The surface that this nanobody covered on an Sm domain-containing protein from the Asgard group was a stretch of β-strands bearing exposed aromatic and aliphatic side chains, bordered by polar and charged loops. Every structure and outcome described here came from computational prediction, and none was measured.

Target sequence: MSMSSIPVNSLRKALNKQVIIRLKDNVRYKGKLVSFDQNMNVWLRESTEIIEDEEVASYGDIFVRGNNILFVQVNIEDYPA

Starting nanobody: QVQLQESGGGSVQAGGSLKLSCAASGRTISNSAMGWFRQAPGQDREFVATIFADGYAVYADSVKGRFTISRDNAKNTGYLQMNSLKPEDTAVYYCAASRRDSIWSEGLIDYWGQGTQVTVSS

Folding the sequences together gives this model.
Amino acid sequence: MSMSSIPVNSLRKALNKQVIIRLKDNVRYKGKLVSFDQNMNVWLRESTEIIEDEEVASYGDIFVRGNNILFVQVNIEDYPA
Amino acid sequence: QVQLQESGGGSVQAGGSLKLSCAASGRTISNSAMGWFRQAPGQDREFVATIFADGYAVYADSVKGRFTISRDNAKNTGYLQMNSLKPEDTAVYYCAASRRDSIWSEGLIDYWGQGTQVTVSS
């Protein structure tokens, strides 16, 4: 949780945009940020798993527990779908 | 290997209640997320509810306030209490479990039950 702290304003600005989420087990997911809550739980849409900068599997809608997020990468405007 | 077996399905009149059980065998689910999906005829399977190892529960908007998910780790069993049932709740209900406790998605489910029919008559 401590290393996954993200300013709420930065995440709010990323609503309906592509983000990449890295989990504590180092798995990464890219998807459209649909919503989040005060505990940084997030819903992503049209999500894919990222390995070595490549999208390797599609998972659609994903709910991610905030307490397992290392960080969220925002400002991802040109990722292909 | 993990096997999931649903029980508690059946027919009930609108406004009634049912409680589904999902017994896991082969390994404990105490550190896993578990939950329920449902599929009505001619529809895509849809998320209903999930409960994570720490007890945090998430519900689909269509069932929030009427359904309660719970788990009994000592019995390796999850439950779905369904109250105020409506005809649109008619579906086959599938228990699901994931080896991951950080994320929930239909595409990430590792184990599926065979399904139990719930029929709600008007």
């Amino acid at each position: 949780m401590s290393m996954s702290s993200i300013p709420v304003n930065s995440l709010r600005k990323a609503l309906n945009k592509q983000v990449i989420i890295r989990l504590k087990d180092n798995v990464r997911y890219k998807g459209k940020l649909v919503s989040f809550d005060q505990n940084m739980n997030v819903w992503l849409r049209e999500s894919t798993e990222i390995i070595e900068d490549e999208e390797v599997a599609s998972y659609g809608d994903i709910f991610v527990r905030g307490n397992n997020i290392l960080f969220v990468q925002v400002n991802i405007e040109d990722y292909p779908a | 290997q993990v096997q999931l077996q649903e029980s508690g399905g059946g027919s009930v009149q609108a406004g009634g209640s049912l409680k589904l059980s999902c017994a896991a065998s082969g390994r404990t689910i105490s550190n896993s997320a578990m939950g329920w999906f449902r599929q009505a005829p001619g529809q895509d399977r849809e998320f209903v509810a999930t409960i994570f190892a720490d007890g945090y529960a998430v519900y689909a908007d269509s069932v929030k306030g009427r359904f309660t998910i719970s788990r009994d780790n000592a019995k390796n069993t999850g439950y779905l209490q369904m109250n105020s049932l409506k005809p649109e709740d008619t579906a086959v209900y599938y228990c699901a479990a994931s080896r991951r406790d950080s994320i929930w998605s239909e595409g990430l489910i590792d184990y599926w039950g065979q399904g139990t029919q719930v029929t709600v008559s008007s």

Residues are numbered sequentially along each chain, without an antibody numbering scheme. In the starting design, the first baseline, Phe52 and Tyr56 of the binder's CDR2 loop lay against target Phe63 and Arg65, and binder Asp54 formed a salt bridge with that arginine. Binder Val58 touched target Trp43 and Phe63, while framework Phe47 also met Trp43. In CDR3, Ser102 and Trp104 made backbone-to-backbone hydrogen bonds with target Arg65 and Phe63, respectively, much as neighboring strands pair in a sheet.

The variant F52A/D54Y/Y56A/I103Q ranked far lower than the baseline. It could not be placed reliably on the target, so only the old contacts offered an explanation. The substitutions removed the rings and the negative charge around target Arg65, and put a polar amide where binder Ile103 had nestled among target Tyr29, Ile62 and Val64. Any of these changes could have contributed.

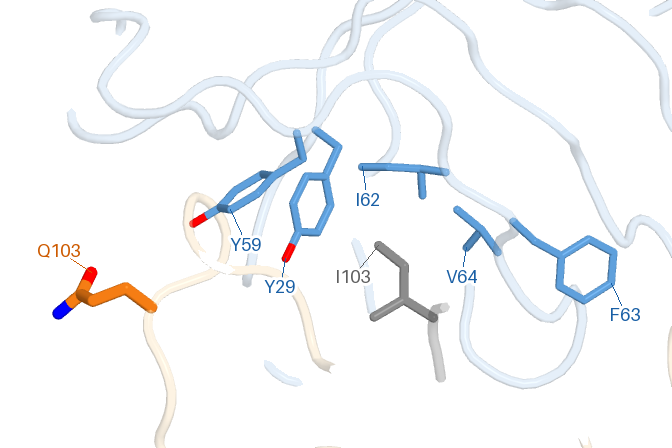
I103Q is laid onto the earlier pose near target Tyr29, Ile62 and Val64, with the old side chain gray, the new one orange and target residues blue. Each close-up shows one of several predicted models, with close polar atoms joined by dashes; some don't hold up in repeat predictions, and the text doesn't count them.

F52K/V58D/I103V/S105D was predicted to impair binding severely, and its position on the target was uncertain. Charged groups replaced binder Phe52 and Val58, which had both covered target Phe63. Burying a charge against an aromatic surface costs hydration energy, which may have been part of the penalty.

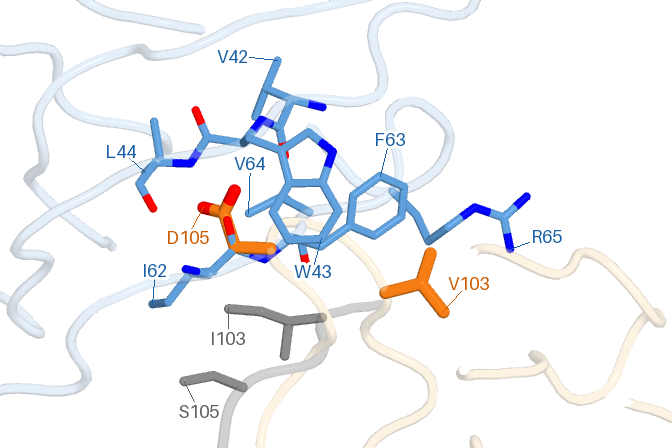
S105D and I103V are superimposed on the earlier pose beside target Ile62, Phe63 and Val64.

The calculation strongly disfavored V58K/S102D/I103P/S105N and found no dependable binding geometry. Proline restricts the backbone, and at binder position 103 it fell within the segment paired with the target strand. It may have distorted that pairing, although the new charges and the change at Ser105 could also have mattered.

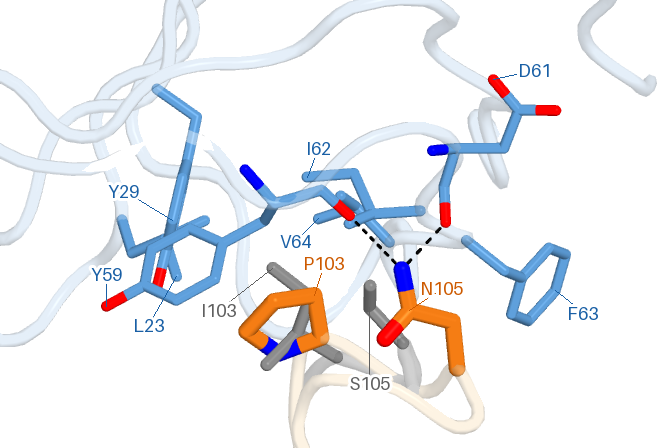
I103P and S105N are shown with target Tyr29, Tyr59, Asp61, Ile62 and Val64.

The single substitution F52Q ranked lower than the baseline. Binder Phe52 had rested on both Phe63 and Arg65 of the target, whereas glutamine retained only the arginine contact. The loss suggested that this CDR2 position benefited from a broad nonpolar face able to span both side chains.

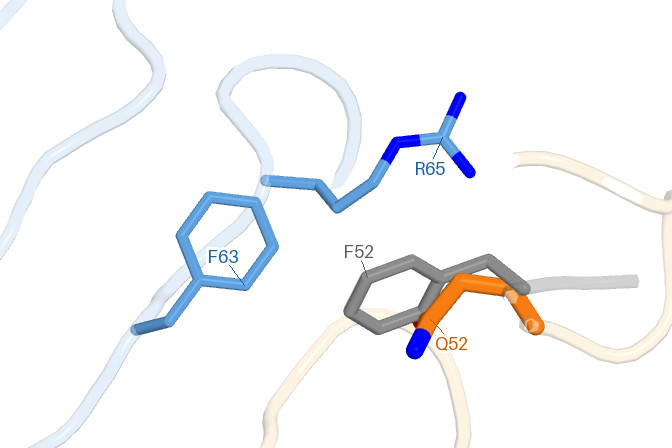
F52Q is shown beside target Phe63 and Arg65.

V58Y/I103M/W104I/L108S was computed to be unfavorable. Binder Met103 extended its reach to target Tyr59, Ile104 kept the backbone bond to target Phe63, and binder Arg100 gained a salt bridge with target Glu49. However, the small Ser108 only grazed target Tyr59, where leucine had made firm contact, and binder Ser105 lost its hydrogen bonds to the target backbone at Tyr59 and Asp61. The losses apparently outweighed the gains, though no single substitution could be blamed.

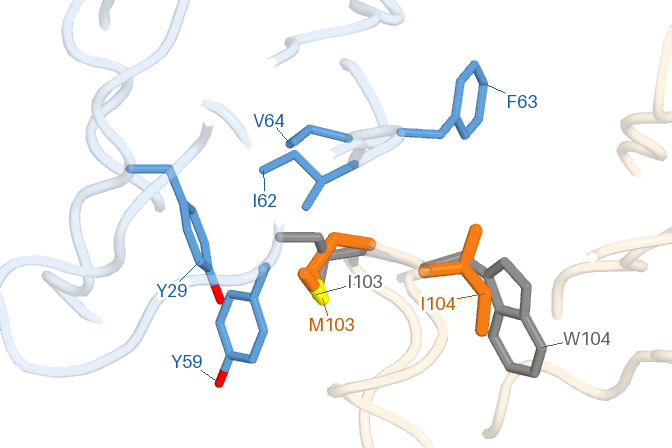
I103M and W104I are drawn with target Tyr29, Tyr59, Ile62, Phe63 and Val64.

R100S/S102T/S105P/G107S, confined to CDR3, ranked far lower and yielded no trustworthy model of the complex. Serine was probably too short to preserve the hydrogen bond from binder Arg100 to target Tyr29, and proline at position 105 may have bent the loop away from the target strand.

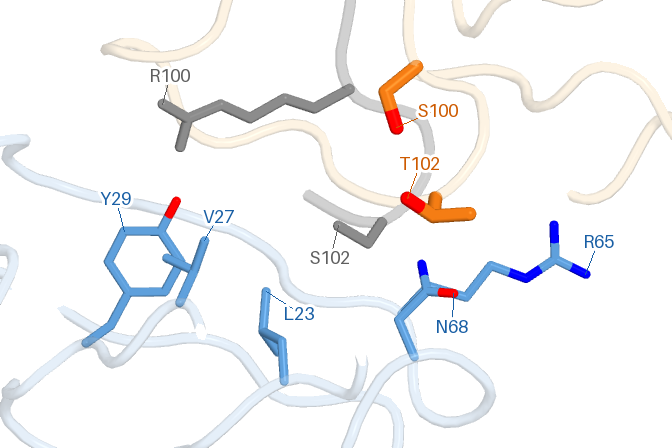
S102T and R100S appear near target Leu23, Tyr29, Arg65 and Asn68.

S102Y was predicted to improve binding and became the new baseline. Like serine, binder Tyr102 made the backbone bond to target Arg65 and touched Asn68. It also reached target Leu23 and formed a hydrogen bond with Asp25. Tyrosine seemed well suited to this boundary between strand and loop, offering a ring to the nonpolar neighbor and a hydroxyl to the acidic one.

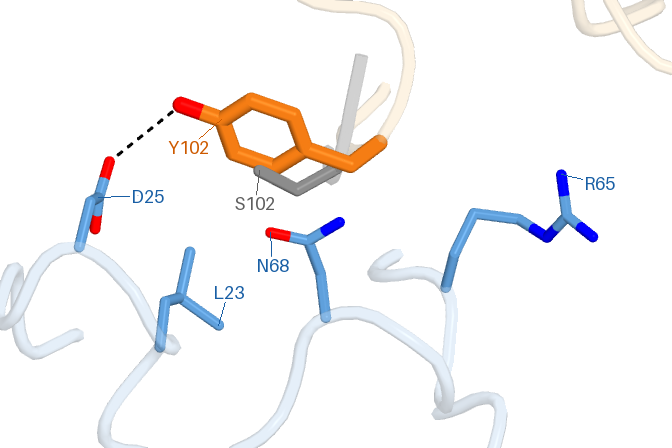
S102Y is shown among target Leu23, Asp25, Arg65 and Asn68.

On this baseline, F52N/W104V/S105D/E106D was computed to be highly unfavorable, with no well-defined placement. Loss of the binder's Phe52 ring had already proved costly alone. In addition, Asp105 would normally be unable to donate a side-chain hydrogen bond as serine could, and its charge might have been repelled by target Asp61.

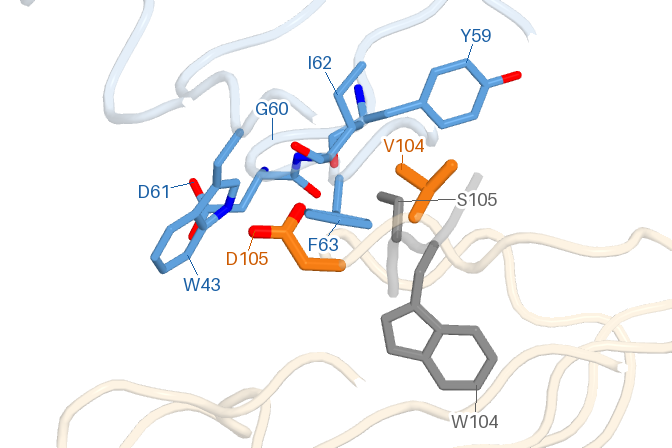
S105D and W104V are laid onto the earlier pose alongside target Tyr59, Asp61, Ile62 and Phe63.

V58Y left the ranking essentially unchanged and was not retained. Binder Val58 touched only target Phe63 in this baseline, while tyrosine added both contact and a hydrogen bond with target Trp43. The position evidently had room for a ring, but the contacts did not explain why the extra interactions brought no advantage.

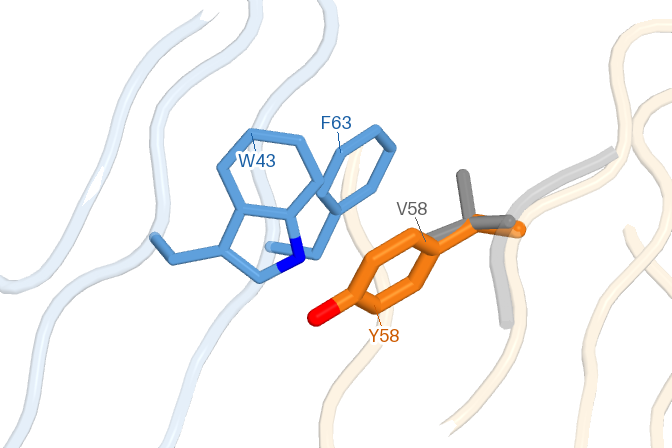
V58Y is drawn next to target Trp43 and Phe63.

F52L/Y56I/I103L/W104N ranked far below the baseline, and its binding mode was unresolved. The CDR2 substitutions preserved hydrophobicity but replaced flat rings with branched chains beside target Phe63 and Arg65. They also removed the hydroxyl of binder Tyr56, a residue that hydrogen-bonded to target Asp37 in this baseline and to Asn41 at the start. Shape may have mattered here, although the CDR3 changes confounded the comparison.

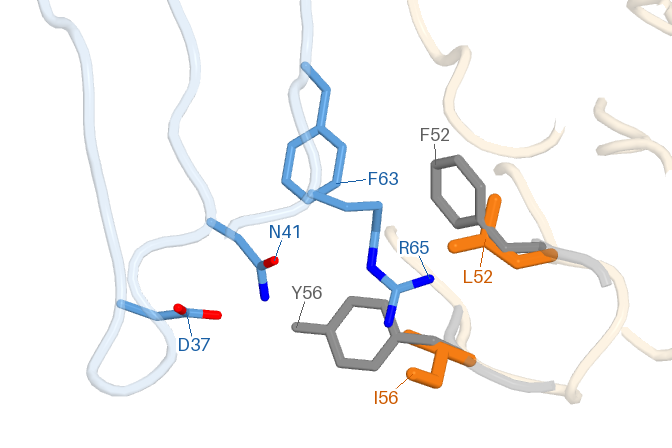
Y56I and F52L are superimposed on the earlier pose with target Asp37, Asn41, Phe63 and Arg65.

Y56F/Y102L/L108M/I109V was strongly disfavored by the calculation, which produced no reliable complex. Leucine at binder position 102 could not supply tyrosine's hydrogen bond to target Asp25. That was a plausible cost, but it could not be separated from the effects of the three more conservative substitutions.

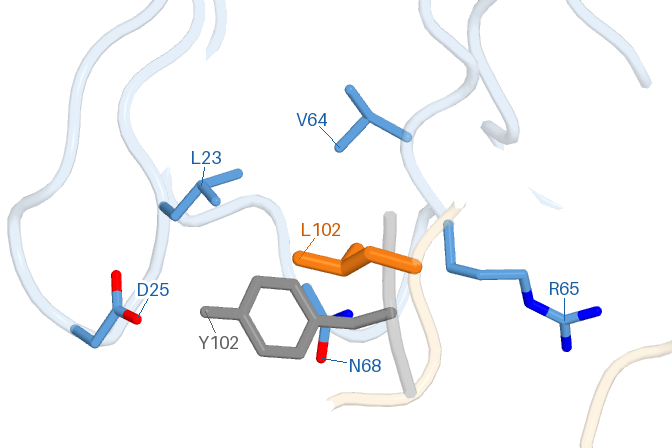
Y102L is shown with target Leu23, Asp25, Arg65 and Asn68.

For F52G/Y102I/I103T/G107P, the prediction was greatly impaired binding, again without a settled orientation. The binder lost its rings at positions 52 and 102, and the smaller, more polar Thr103 was probably a poorer partner for target Tyr29 and Val64. Replacing glycine with proline may also have reshaped CDR3.

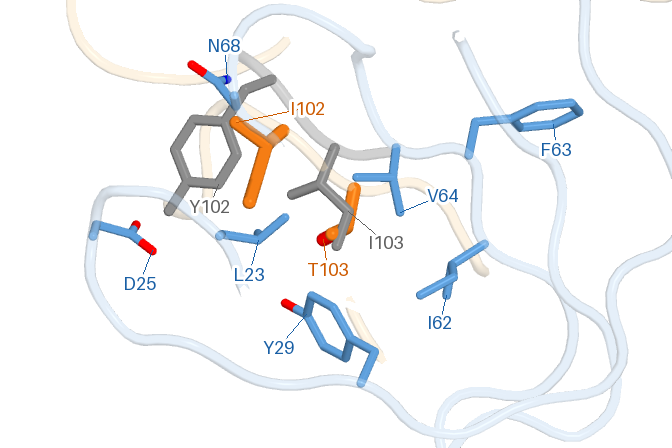
Y102I and I103T appear with target Leu23, Asp25, Tyr29, Val64 and Asn68.

Y56H/V58S/W104F/L108R also ranked far lower. Binder His56 touched target Asn41 and Arg65 but gave up tyrosine's contacts with Phe63 and Asp37, while Ser58 offered target Phe63 only a small polar side chain. Binder Phe104 kept the backbone pairing, and Arg108 gained hydrogen bonds to target Tyr29 and Tyr59 and a salt bridge with Glu49. Such polar interactions compete with water, and they may have been poor compensation for reduced hydrophobic cover.

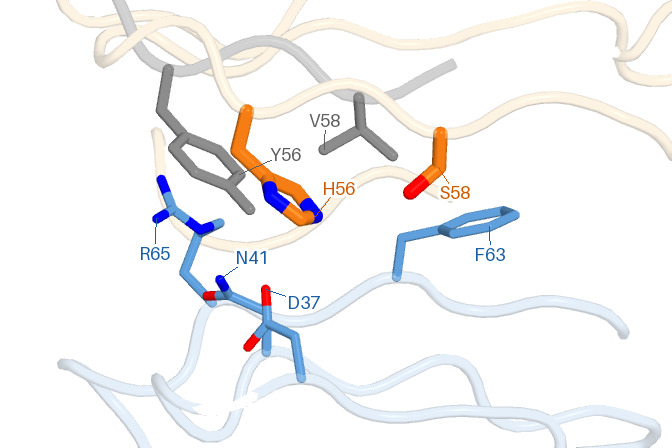
Y56H and V58S are drawn beside target Asp37, Asn41, Phe63 and Arg65.

Y56F/V58Y/S98L/S105G ranked higher, and all four substitutions joined Tyr102 in the baseline. Binder Phe56 lost the hydrogen bond to target Asp37 but stayed against Phe63 and Arg65. Binder Tyr58 lay against target Trp43 and hydrogen-bonded to it, while Leu98 made no persistent target contact. Binder Gly105 gave up serine's bonds to the target backbone and merely brushed Asp61 and Ile62, yet binder Leu108 now reached target Ile62. Glycine may have let the loop settle differently, but the gain could be credited only to the set.

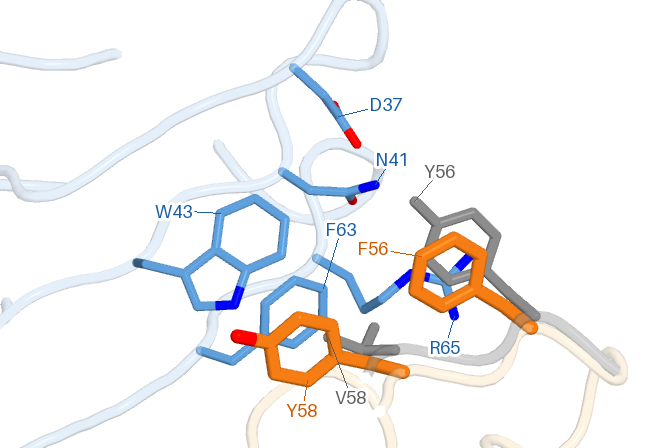
Y56F and V58Y are shown with target Asp37, Trp43, Phe63 and Arg65.

L108N was predicted to impair binding sharply. Binder Leu108 had spanned target Tyr59 and Ile62, whereas asparagine reached only Tyr59. Binder Ile103 also lost contact with target Val64, although Tyr102 gained some with target Arg65. Because leucine and asparagine are similar in size, the result pointed to a need for nonpolar character here, perhaps to seat the neighboring part of CDR3 as well.

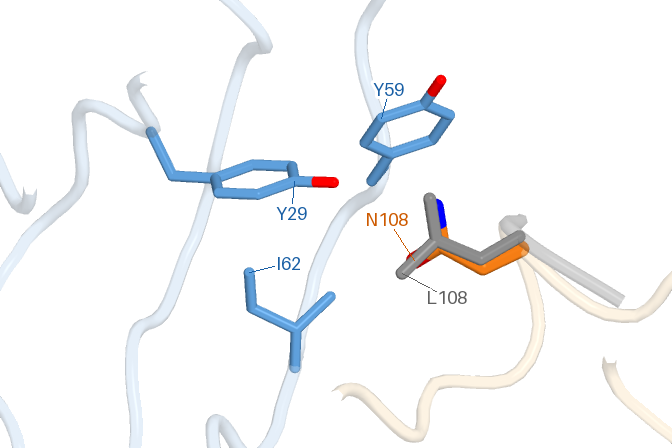
L108N appears beside target Tyr29, Tyr59 and Ile62.

F56W was computed to be about neutral, so the baseline kept phenylalanine. Tryptophan covered the same target residues, Phe63 and Arg65, and a new salt bridge between binder Arg100 and target Glu49 brought no evident net benefit. The site seemed to accept a larger aromatic face without rewarding it.

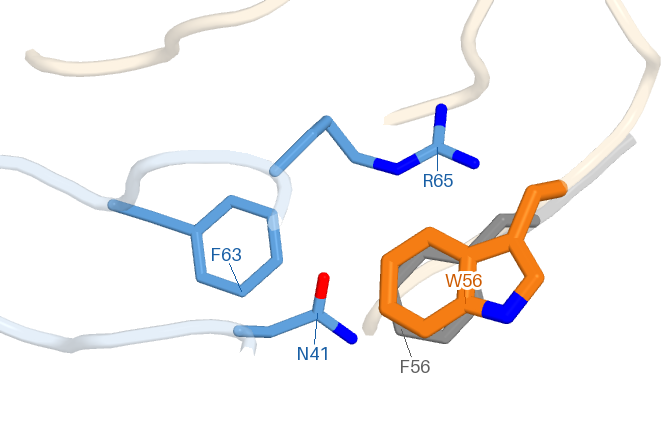
F56W is drawn with target Asn41, Phe63 and Arg65.

The calculation heavily disfavored F52M/Y58Q/Y102L/G105V and could not position it with confidence. The binder lost rings that had faced target Phe63, Trp43 and Leu23, along with tyrosine's hydrogen bond to target Asp25. Valine at position 105 may also have excluded a loop conformation available to glycine.

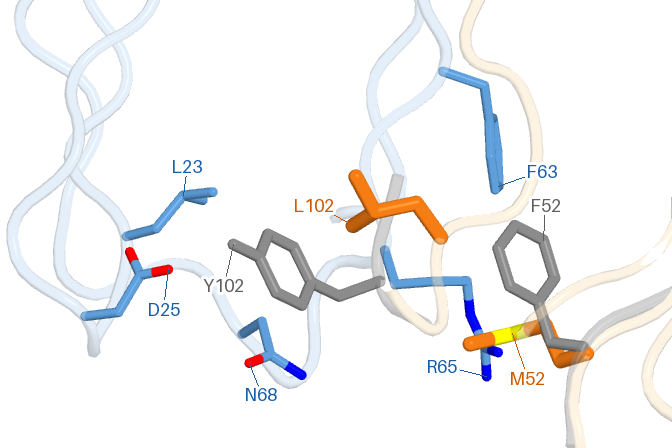
Y102L and F52M are laid onto the earlier pose near target Leu23, Asp25, Phe63 and Arg65.

The best design overall was therefore Y56F/V58Y/S98L/S102Y/S105G. It ranked far higher than the starting nanobody, and its interface was predicted with moderate confidence.

Final nanobody: QVQLQESGGGSVQAGGSLKLSCAASGRTISNSAMGWFRQAPGQDREFVATIFADGFAYYADSVKGRFTISRDNAKNTGYLQMNSLKPEDTAVYYCAALRRDYIWGEGLIDYWGQGTQVTVSS

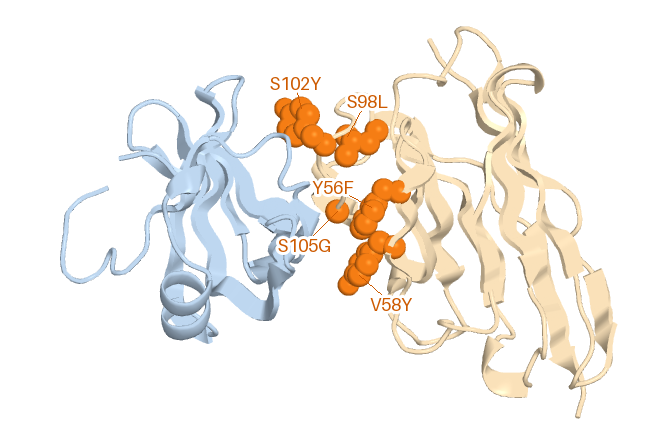
The whole final complex is shown with the target pale blue, the binder pale orange and the side chains that differ from the start as orange spheres.

Taken together, the predictions favored a binder that covered the target's exposed hydrophobic side chains while pairing its CDR3 backbone with target Phe63 and Arg65. In CDR2, this meant phenylalanine at 52 and an aromatic ring at 56, where phenylalanine and tryptophan served about equally. Position 58 accepted valine or tyrosine. In CDR3, the clearest preferences were tyrosine at 102, facing target Leu23 and Asp25, and nonpolar leucine at 108, across target Tyr59 and Ile62. Binder Asp54, Arg100, Ile103 and Trp104 also carried the interface, although none was varied alone, and position 105 was small, serine or glycine, in every baseline.

The predictions argued against polar amides at binder positions 52 and 108. With less certainty about individual causes, they also disfavored combinations that put proline in CDR3, introduced charge against the target's aromatic patch or stripped several rings at once. Additional hydrogen bonds and salt bridges did not reliably improve predicted binding, and the favored designs all kept their aromatic and aliphatic cover of the target strands.